# Mutating a nanobody against an Archease domain-containing protein

The target was an Archease domain-containing protein: MNVVQESRENGKKTTARARNRKRRGLYYGNPQKVYVKALPHTADVETKVYALTYKELFENNLRAMNNILKEGCGDAADHFDCLMRLDISSADPTNLLVDFLSEVLSLSYVQKALFCNIYFSELSNNRIEAQLYGKWIDGFDEEIKGVTYHEAYVKKNDDNIWESHIIFDI

Starting nanobody, numbered sequentially along the chain: QVQLQESGGGLVQAGGSLRLSCAASGSISNFLSSGWYRQAPGKEREFVAAINRSGETDYADSVKGRFTISRDNAKNTVYLQMNSLKPEDTAVYYCAVILLIRPVSYYWGQGTQVTVSS

Backbone model:
Amino acid sequence: MNVVQESRENGKKTTARARNRKRRGLYYGNPQKVYVKALPHTADVETKVYALTYKELFENNLRAMNNILKEGCGDAADHFDCLMRLDISSADPTNLLVDFLSEVLSLSYVQKALFCNIYFSELSNNRIEAQLYGKWIDGFDEEIKGVTYHEAYVKKNDDNIWESHIIFDI
Amino acid sequence: QVQLQESGGGLVQAGGSLRLSCAASGSISNFLSSGWYRQAPGKEREFVAAINRSGETDYADSVKGRFTISRDNAKNTVYLQMNSLKPEDTAVYYCAVILLIRPVSYYWGQGTQVTVSS
């Protein structure tokens, strides 16, 4: 695993159904009660990913996300169960990476597959055309609620190595 | 921790060839990718070539067709075959790796000098 992962649990500070309209207590004889319900399993996973090339940065991020979803992805495969096409346009490399991971995540849930292999027919600062190669799975080890833009970046660092930072909402 | 040691540099006439080697202290199968960068005096270190775990390669435009990266997993060594050398190829060449294992990190070798005379 070539990523730095950091999990944190986000304890919900408040209310399940209640709007913040000052429903603040129990009314004696009143049929309505206000319940505060903590959201289950709120956590973030932080990844920092390095690569020697821009294309490898996307491939390494894909590996990192897939390893959260189900351990064991990314080895050379001798066959695939499904093939999906991507065509994504975004404003800059950071948005492109987030949009890419978000789309692959969505496809993984819809197809019940891990897409560990990818071929890029186009990869620029603003555009991806690619084929994803997937293997069907019987379930995920962990579910990702979303790929966030929060603190996301893609850059060449001071050593001229590609570097990215992505936070996953678990 | 990985230690990388480059070798095979030296002085060569323009049009000549050199083969650089990068020996790794750990198992090279733990690398997501391996590659070469170079740095000429007064310039930033620049990408030259990379090879990933599946053997797919990538090259800087300035070296395509002249340089070939390869690896030998049994010897834990990455190679850069440099043909049709030009004076502009004069630089210190550094081996670089991206590790598969945690914690995620990248490492450089100590560099080997390549000097191409006209």

All structures and outcomes below are a model's predictions, plausible but never checked by experiment.

## Candidate 1: E56D and Y106G

The predicted verdict on E56D with Y106G was a large setback. In the starting binder, Y106 of CDR3 lay against target Y50, D159 and I161 and hydrogen-bonded to N157 and D159, while binder E56 of CDR2 formed a salt bridge with target K55. The mutant could not be placed reliably. Glycine removes both ring and hydroxyl, making Y106G the likelier culprit, though it was not tested alone.

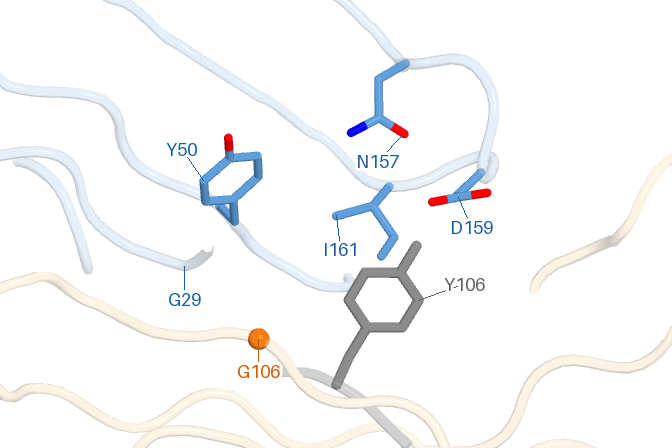
Y106G near target Y50, N157, D159 and I161, with the old side chain gray, the new one orange and target residues blue. Dashes in these pictures mark polar contacts in a single prediction; the discussion ignores those that don't recur across predictions.

## Candidate 2: E56D and V104I

Bearing E56D and V104I, the binder was predicted to bind more strongly, and it became the running best. The shorter D56 lost the salt bridge to target K55 and stayed near the like-charged E59. In CDR3, V104 had grazed target K48 and Y50, whereas I104 found no consistent partner. The binder also shifted, separating its L32 from target N60. These contacts do not explain the gain.

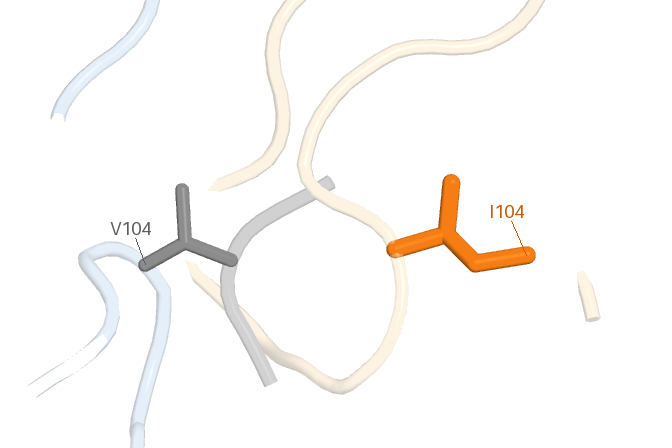
V104I, with the old binder laid onto the new pose.

## Candidate 3: N52S and Y106R

In the model, the N52S and Y106R variant seemed to bind far less strongly than the running best. Binder N52 in CDR2 had only brushed target E56 and E59, so it had little to lose. Y106R, however, put a flexible, charged chain where a ring had rested against target Y50 and I161. That was probably the costlier change, but no dependable pose emerged to show it.

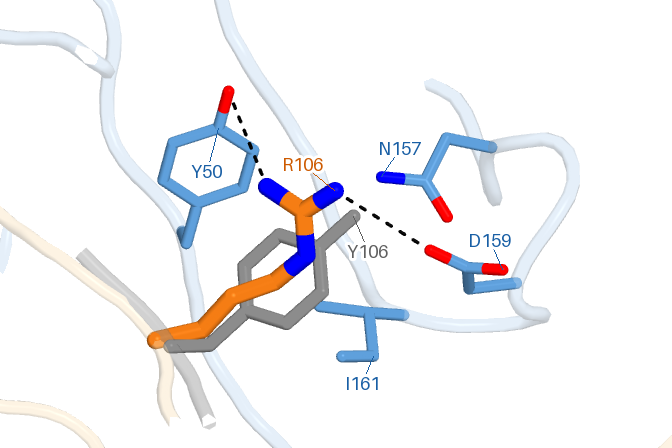
Y106R beside target Y50, N157, D159 and I161.

## Candidate 4: S34M and D56L

Relative to the running best, S34M and D56L made the predicted interaction much weaker. Binder position 34 in CDR1 skimmed target L52 as either serine or methionine. L56 removed a negative charge near target E59 and made only glancing contact with K55. Neither larger hydrophobic residue gained real packing, but the contacts leave the size of the loss unexplained.

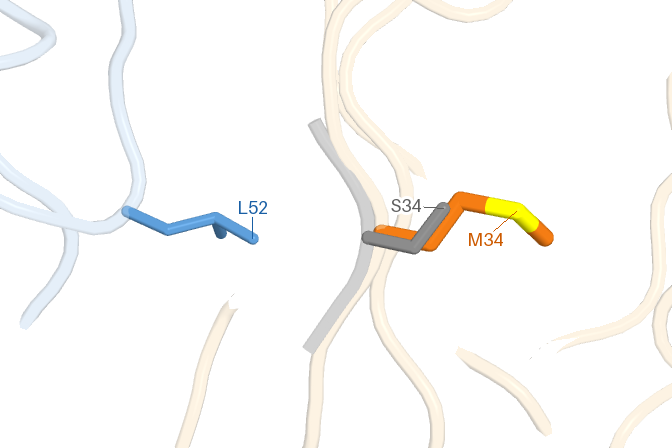
S34M next to target L52.

## Candidate 5: L100F and R102G

When L100F and R102G were introduced into the running best, predicted binding improved, and both CDR3 mutations were carried forward. L100 had by then only just reached target R63, whereas F100 settled against N67 on the same helix. Position 102 had no stable target contact before or after. The broad phenyl ring plausibly covered the helix better, although glycine may also have helped by changing the loop's flexibility.

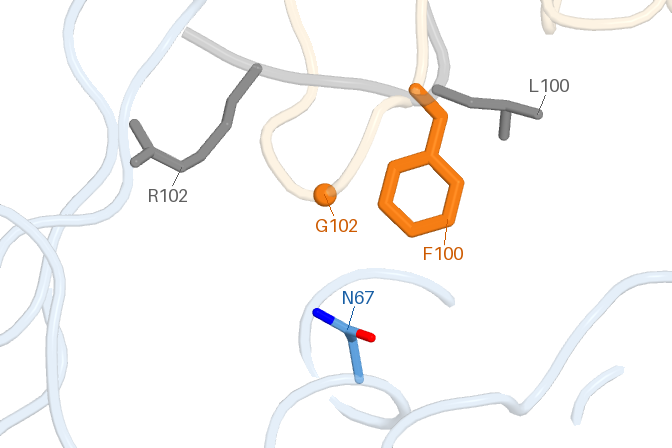
R102G and L100F with target N67, the old binder laid onto the new pose.

## Candidate 6: I104L and S105Y

Here's what I104L and S105Y did to this binder: they lowered predicted affinity sharply. In the running best, I104 of CDR3 now leaned on target N60, and S105 lightly touched Y50. The mutant sat differently, with L104 against target Y28 and V49 and Y105 against P31. These new contacts apparently could not make up for leaving N60 and disturbing the pose.

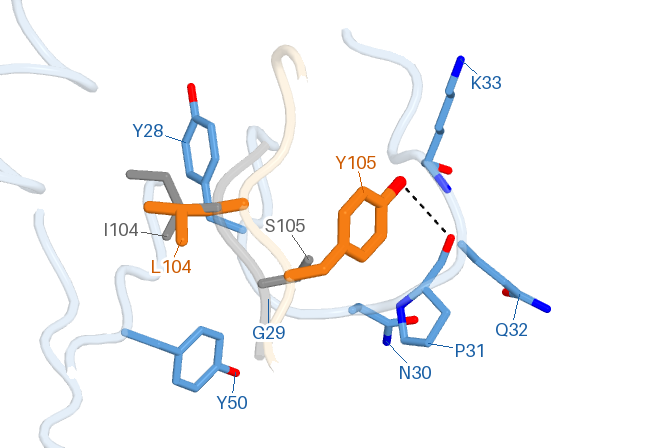
I104L and S105Y near target Y28, P31 and Y50.

## Candidate 7: S33A and I98Y

For S33A with I98Y, the prediction came to a major setback. Binder S33 in CDR1 had hydrogen-bonded to target E56, and I98 in CDR3 had nestled against Y50, A51 and L52. The mutant had no trustworthy placement. Alanine lacks the hydroxyl for that bond, and tyrosine may have been too bulky for the isoleucine's site, so either could have done the damage.

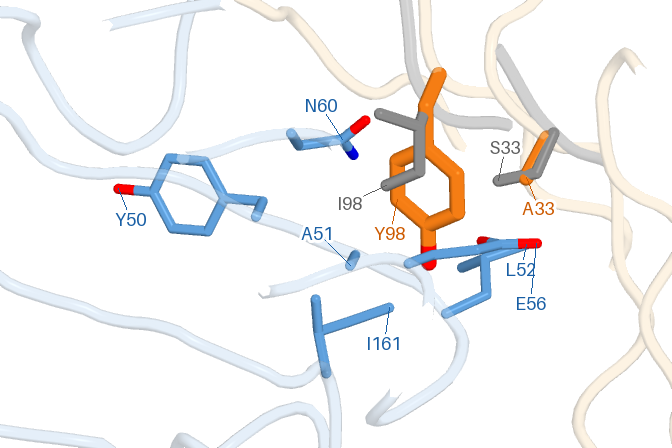
I98Y and S33A near target Y50, A51, L52 and E56, with the variant laid onto the earlier pose.

## Candidate 8: S34N and A50V

Carrying S34N and A50V, the binder was expected to hold the target much less strongly. N34 stayed at the fringe of target L52, as serine had, and V50 in CDR2 kept alanine's contact with that leucine. However, the binder moved, and its D58 came away from target T53. One reading is that extra bulk around L52 pushed the surfaces out of register.

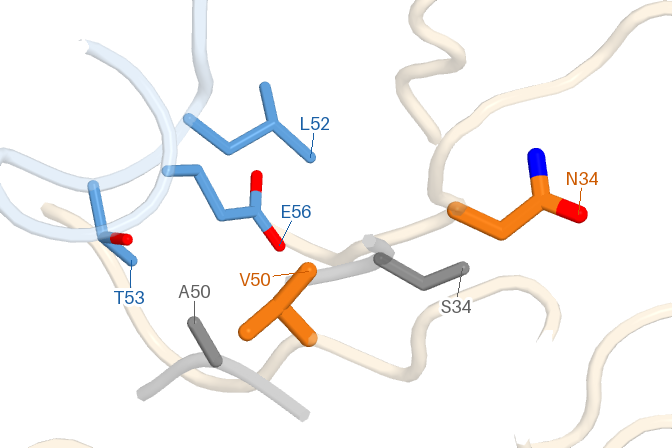
A50V and S34N around target L52, T53 and E56.

## Candidate 9: S34P and Y106L

The S34P and Y106L variant appeared, as modelled, to bind far more weakly than the running best. L106 still met target Y50 and I161 but could not hydrogen-bond to N157 or D159. P34 remained marginal to target L52, though proline may have strained the binder's backbone. As the pose shifted, binder I104 reached target V49, but binder R53 left target D75 and framework W108 lost its hydrogen bond to target D159.

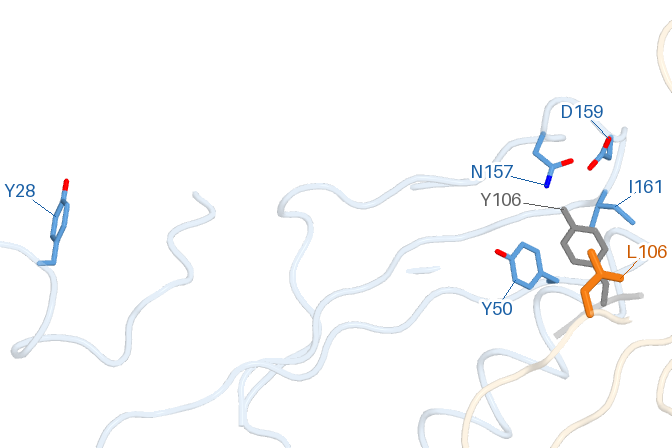
Y106L among target Y28, Y50, N157, D159 and I161.

## Candidate 10: L32H and Y106V

Compared with the running best, L32H and Y106V greatly weakened the computed interaction. In CDR1, H32 traded leucine's packing against target R63 for a hydrogen bond to N60, which binder F100 also reached in the altered pose. V106 retained target Y50 and I161, but the tyrosine's hydrogen bonds disappeared, as did the bond from binder W108 to target D159. As with leucine, aliphatic contact alone seemed insufficient at 106.

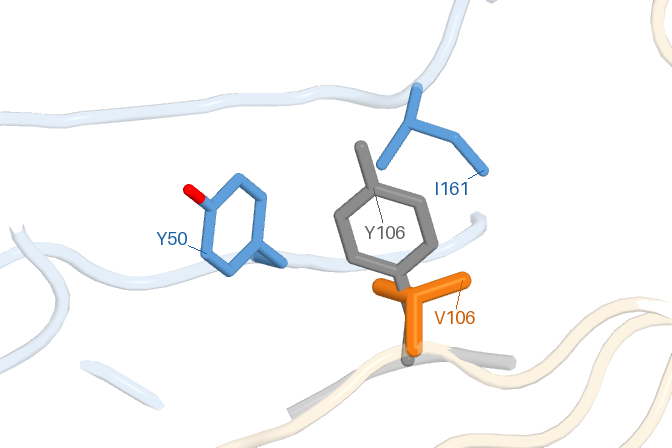
Y106V with target Y50 and I161, the old binder laid onto the new pose.

## Candidate 11: S33A and I104L

Putting S33A and I104L into the running best severely weakened predicted binding. A33 rested against target L52 in place of serine's hydrogen bond to target E56. L104 gave up target N60 and scarcely reached Y28. Both swaps look conservative, yet one removes a hydroxyl and the other moves a branch point, and each cost a specific contact.

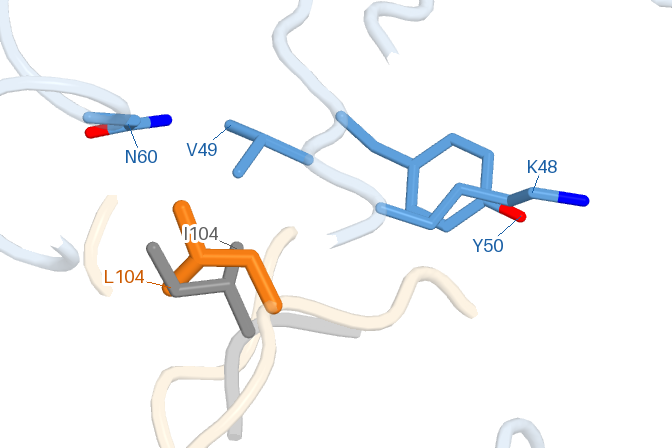
I104L with target K48, V49, Y50 and N60.

## Candidate 12: I98T and Y106F

Together, I98T and Y106F kept predicted affinity about the same, so the running best stood. T98 lost target Y50 but kept A51 and L52 and added a hydrogen bond to target E56. F106 lay against target P31, Y50 and I161, without tyrosine's hydrogen bonds.

Elsewhere, binder S33 gained target L52, and F100 gained G74 and D75. Binder Y37 and R53 lost target L52 and D75 respectively, and W108 lost its bond to D159. The gains may have balanced the losses, and the result suggested that the ring at 106 mattered more than its hydroxyl.

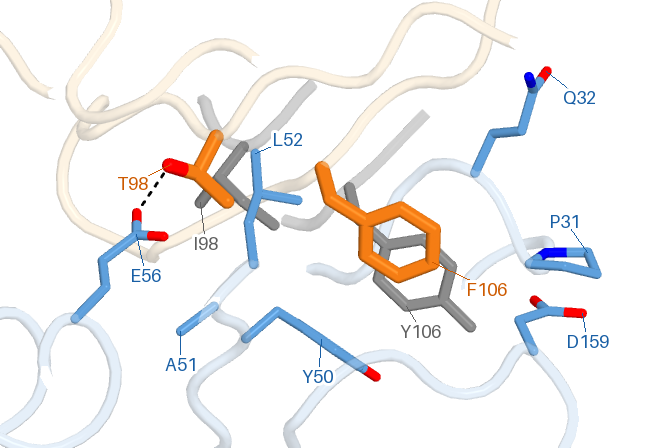
Y106F and I98T with target P31, Y50, A51, L52, E56 and D159.

## Candidate 13: F100Y and Y106D

In short, F100Y with Y106D was a large predicted setback. Y100 left target N67 and merely brushed Y28 and R63, while D106 made no lasting contact. The binder shifted, parting its I104 from target N60 and breaking its W108 bond to target D159. Aspartate removed the ring and may have been repelled by D159, though the added hydroxyl at 100 could share the blame.

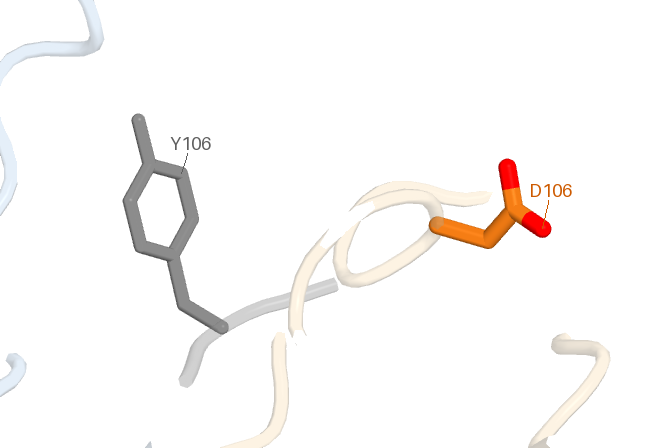
Y106D, with the old binder laid onto the new pose.

## Candidate 14: D58N and I101T

With D58N and I101T, the binder was modelled as binding more strongly, and it became the running best. In CDR2, N58 sat against target T53 just as aspartate had. In CDR3, neither I101 nor T101 engaged the target consistently. Removing a negative charge might suit a surface carrying target E56 and E59, but the contacts neither explain the gain nor assign it to one mutation.

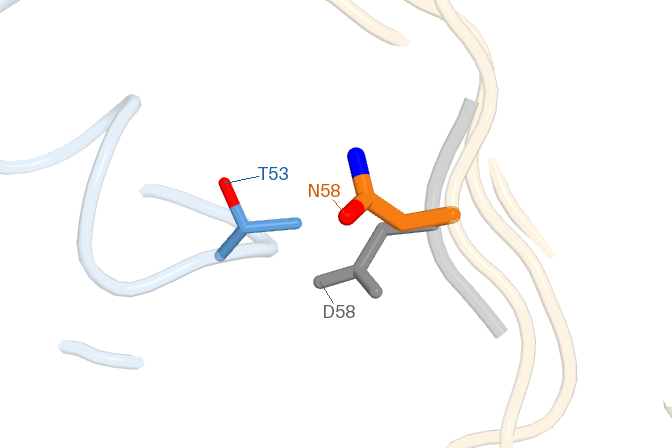
D58N beside target T53.

## Candidate 15: S33Y and I98E

It seemed from the prediction that the S33Y and I98E variant bound far less strongly than the running best. No convincing complex emerged. Tyrosine was probably too large to reproduce serine's hydrogen bond to target E56. Glutamate at 98 brought a charge to the largely nonpolar patch of target Y50, A51 and L52, where burying it would be costly.

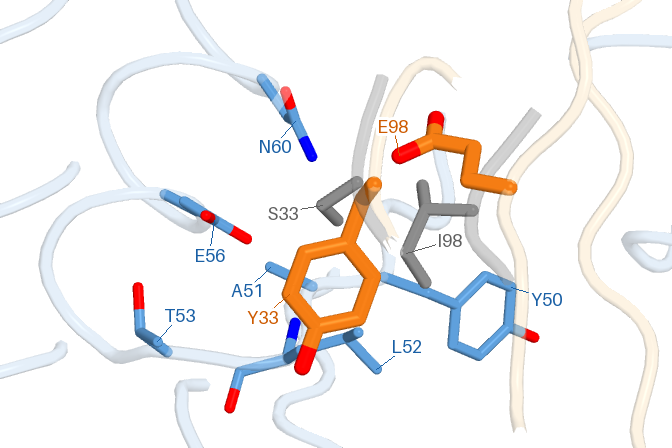
I98E and S33Y near target Y50, A51, L52 and E56, with the variant laid onto the earlier pose.

## Candidate 16: S33V and Y107I

Against the running best, S33V and Y107I made the expected interaction far weaker. The binder's position became uncertain. Valine cannot supply the side-chain hydrogen bond that S33 had made to target E56. Binder Y107 in CDR3 had no regular target partner, so any harm from replacing it was presumably indirect, perhaps through loop shape.

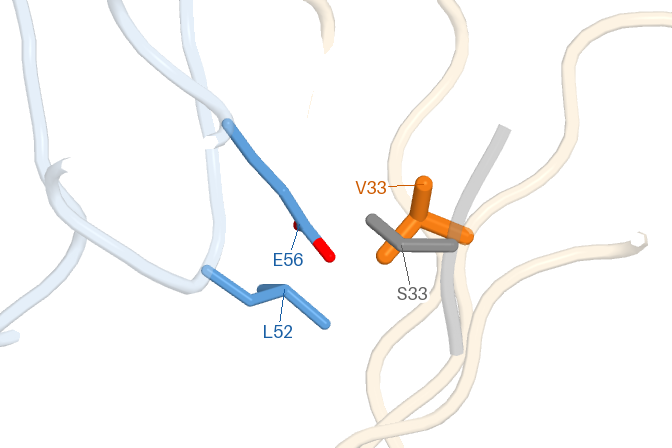
S33V near target L52 and E56, with the variant laid onto the earlier pose.

## Candidate 17: S33W and F100R

Once S33W and F100R were introduced, predicted binding fell steeply. In the running best, F100 had spread across target R63, N67 and D75, and S33 had bonded to target E56. Arginine could in principle pair with D75 but would also face the positive R63, while tryptophan probably overfilled the serine's site. With no reliable pose, both explanations remained conjecture.

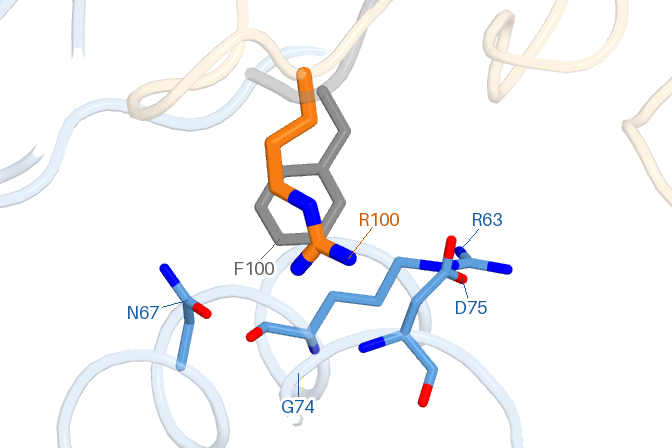
F100R near target R63, N67, G74 and D75, with the variant laid onto the earlier pose.

## The final design and what the predictions favor

Candidate 14 was the best overall, carrying E56D, D58N, L100F, I101T, R102G and V104I. Its interface was confidently modelled, and its predicted binding was far better than the starting design's.

Final sequence: QVQLQESGGGLVQAGGSLRLSCAASGSISNFLSSGWYRQAPGKEREFVAAINRSGDTNYADSVKGRFTISRDNAKNTVYLQMNSLKPEDTAVYYCAVILFTGPISYYWGQGTQVTVSS

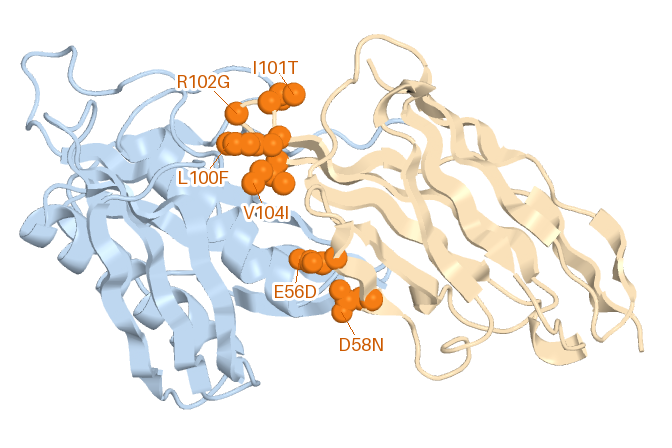
The final complex, with the target pale blue, the binder pale orange and side chains that differ from the start as orange spheres.

The predictions favor an aromatic residue at binder position 106, against target Y50 and I161. Tyrosine adds hydrogen bonds to N157 and D159, though phenylalanine was tolerated alongside I98T. Binder framework residues Y37, R45 and W108, never varied, engaged the target stretch from D159 to I161.

Around target L52 and E56, the predictions favor compact binder side chains: serine at 33 for its hydrogen bond, small residues at 34 and 50, and isoleucine or possibly threonine at 98. Neutral N58 sat beside target T53. Along the target helix and nearby loop, they favor hydrophobic binder residues, with L32 on R63, I104 on N60 and F100 across R63, N67 and D75, supported by a salt bridge from binder R53 to target D75.

They argue against losing the ring at 106, replacing S33 or S34, putting bulk or charge at 98, making 100 more polar, or using leucine at 104. Every mutation came paired with another, so these preferences are inferences, firmest at 33 and 106, where the pattern recurred with different partners.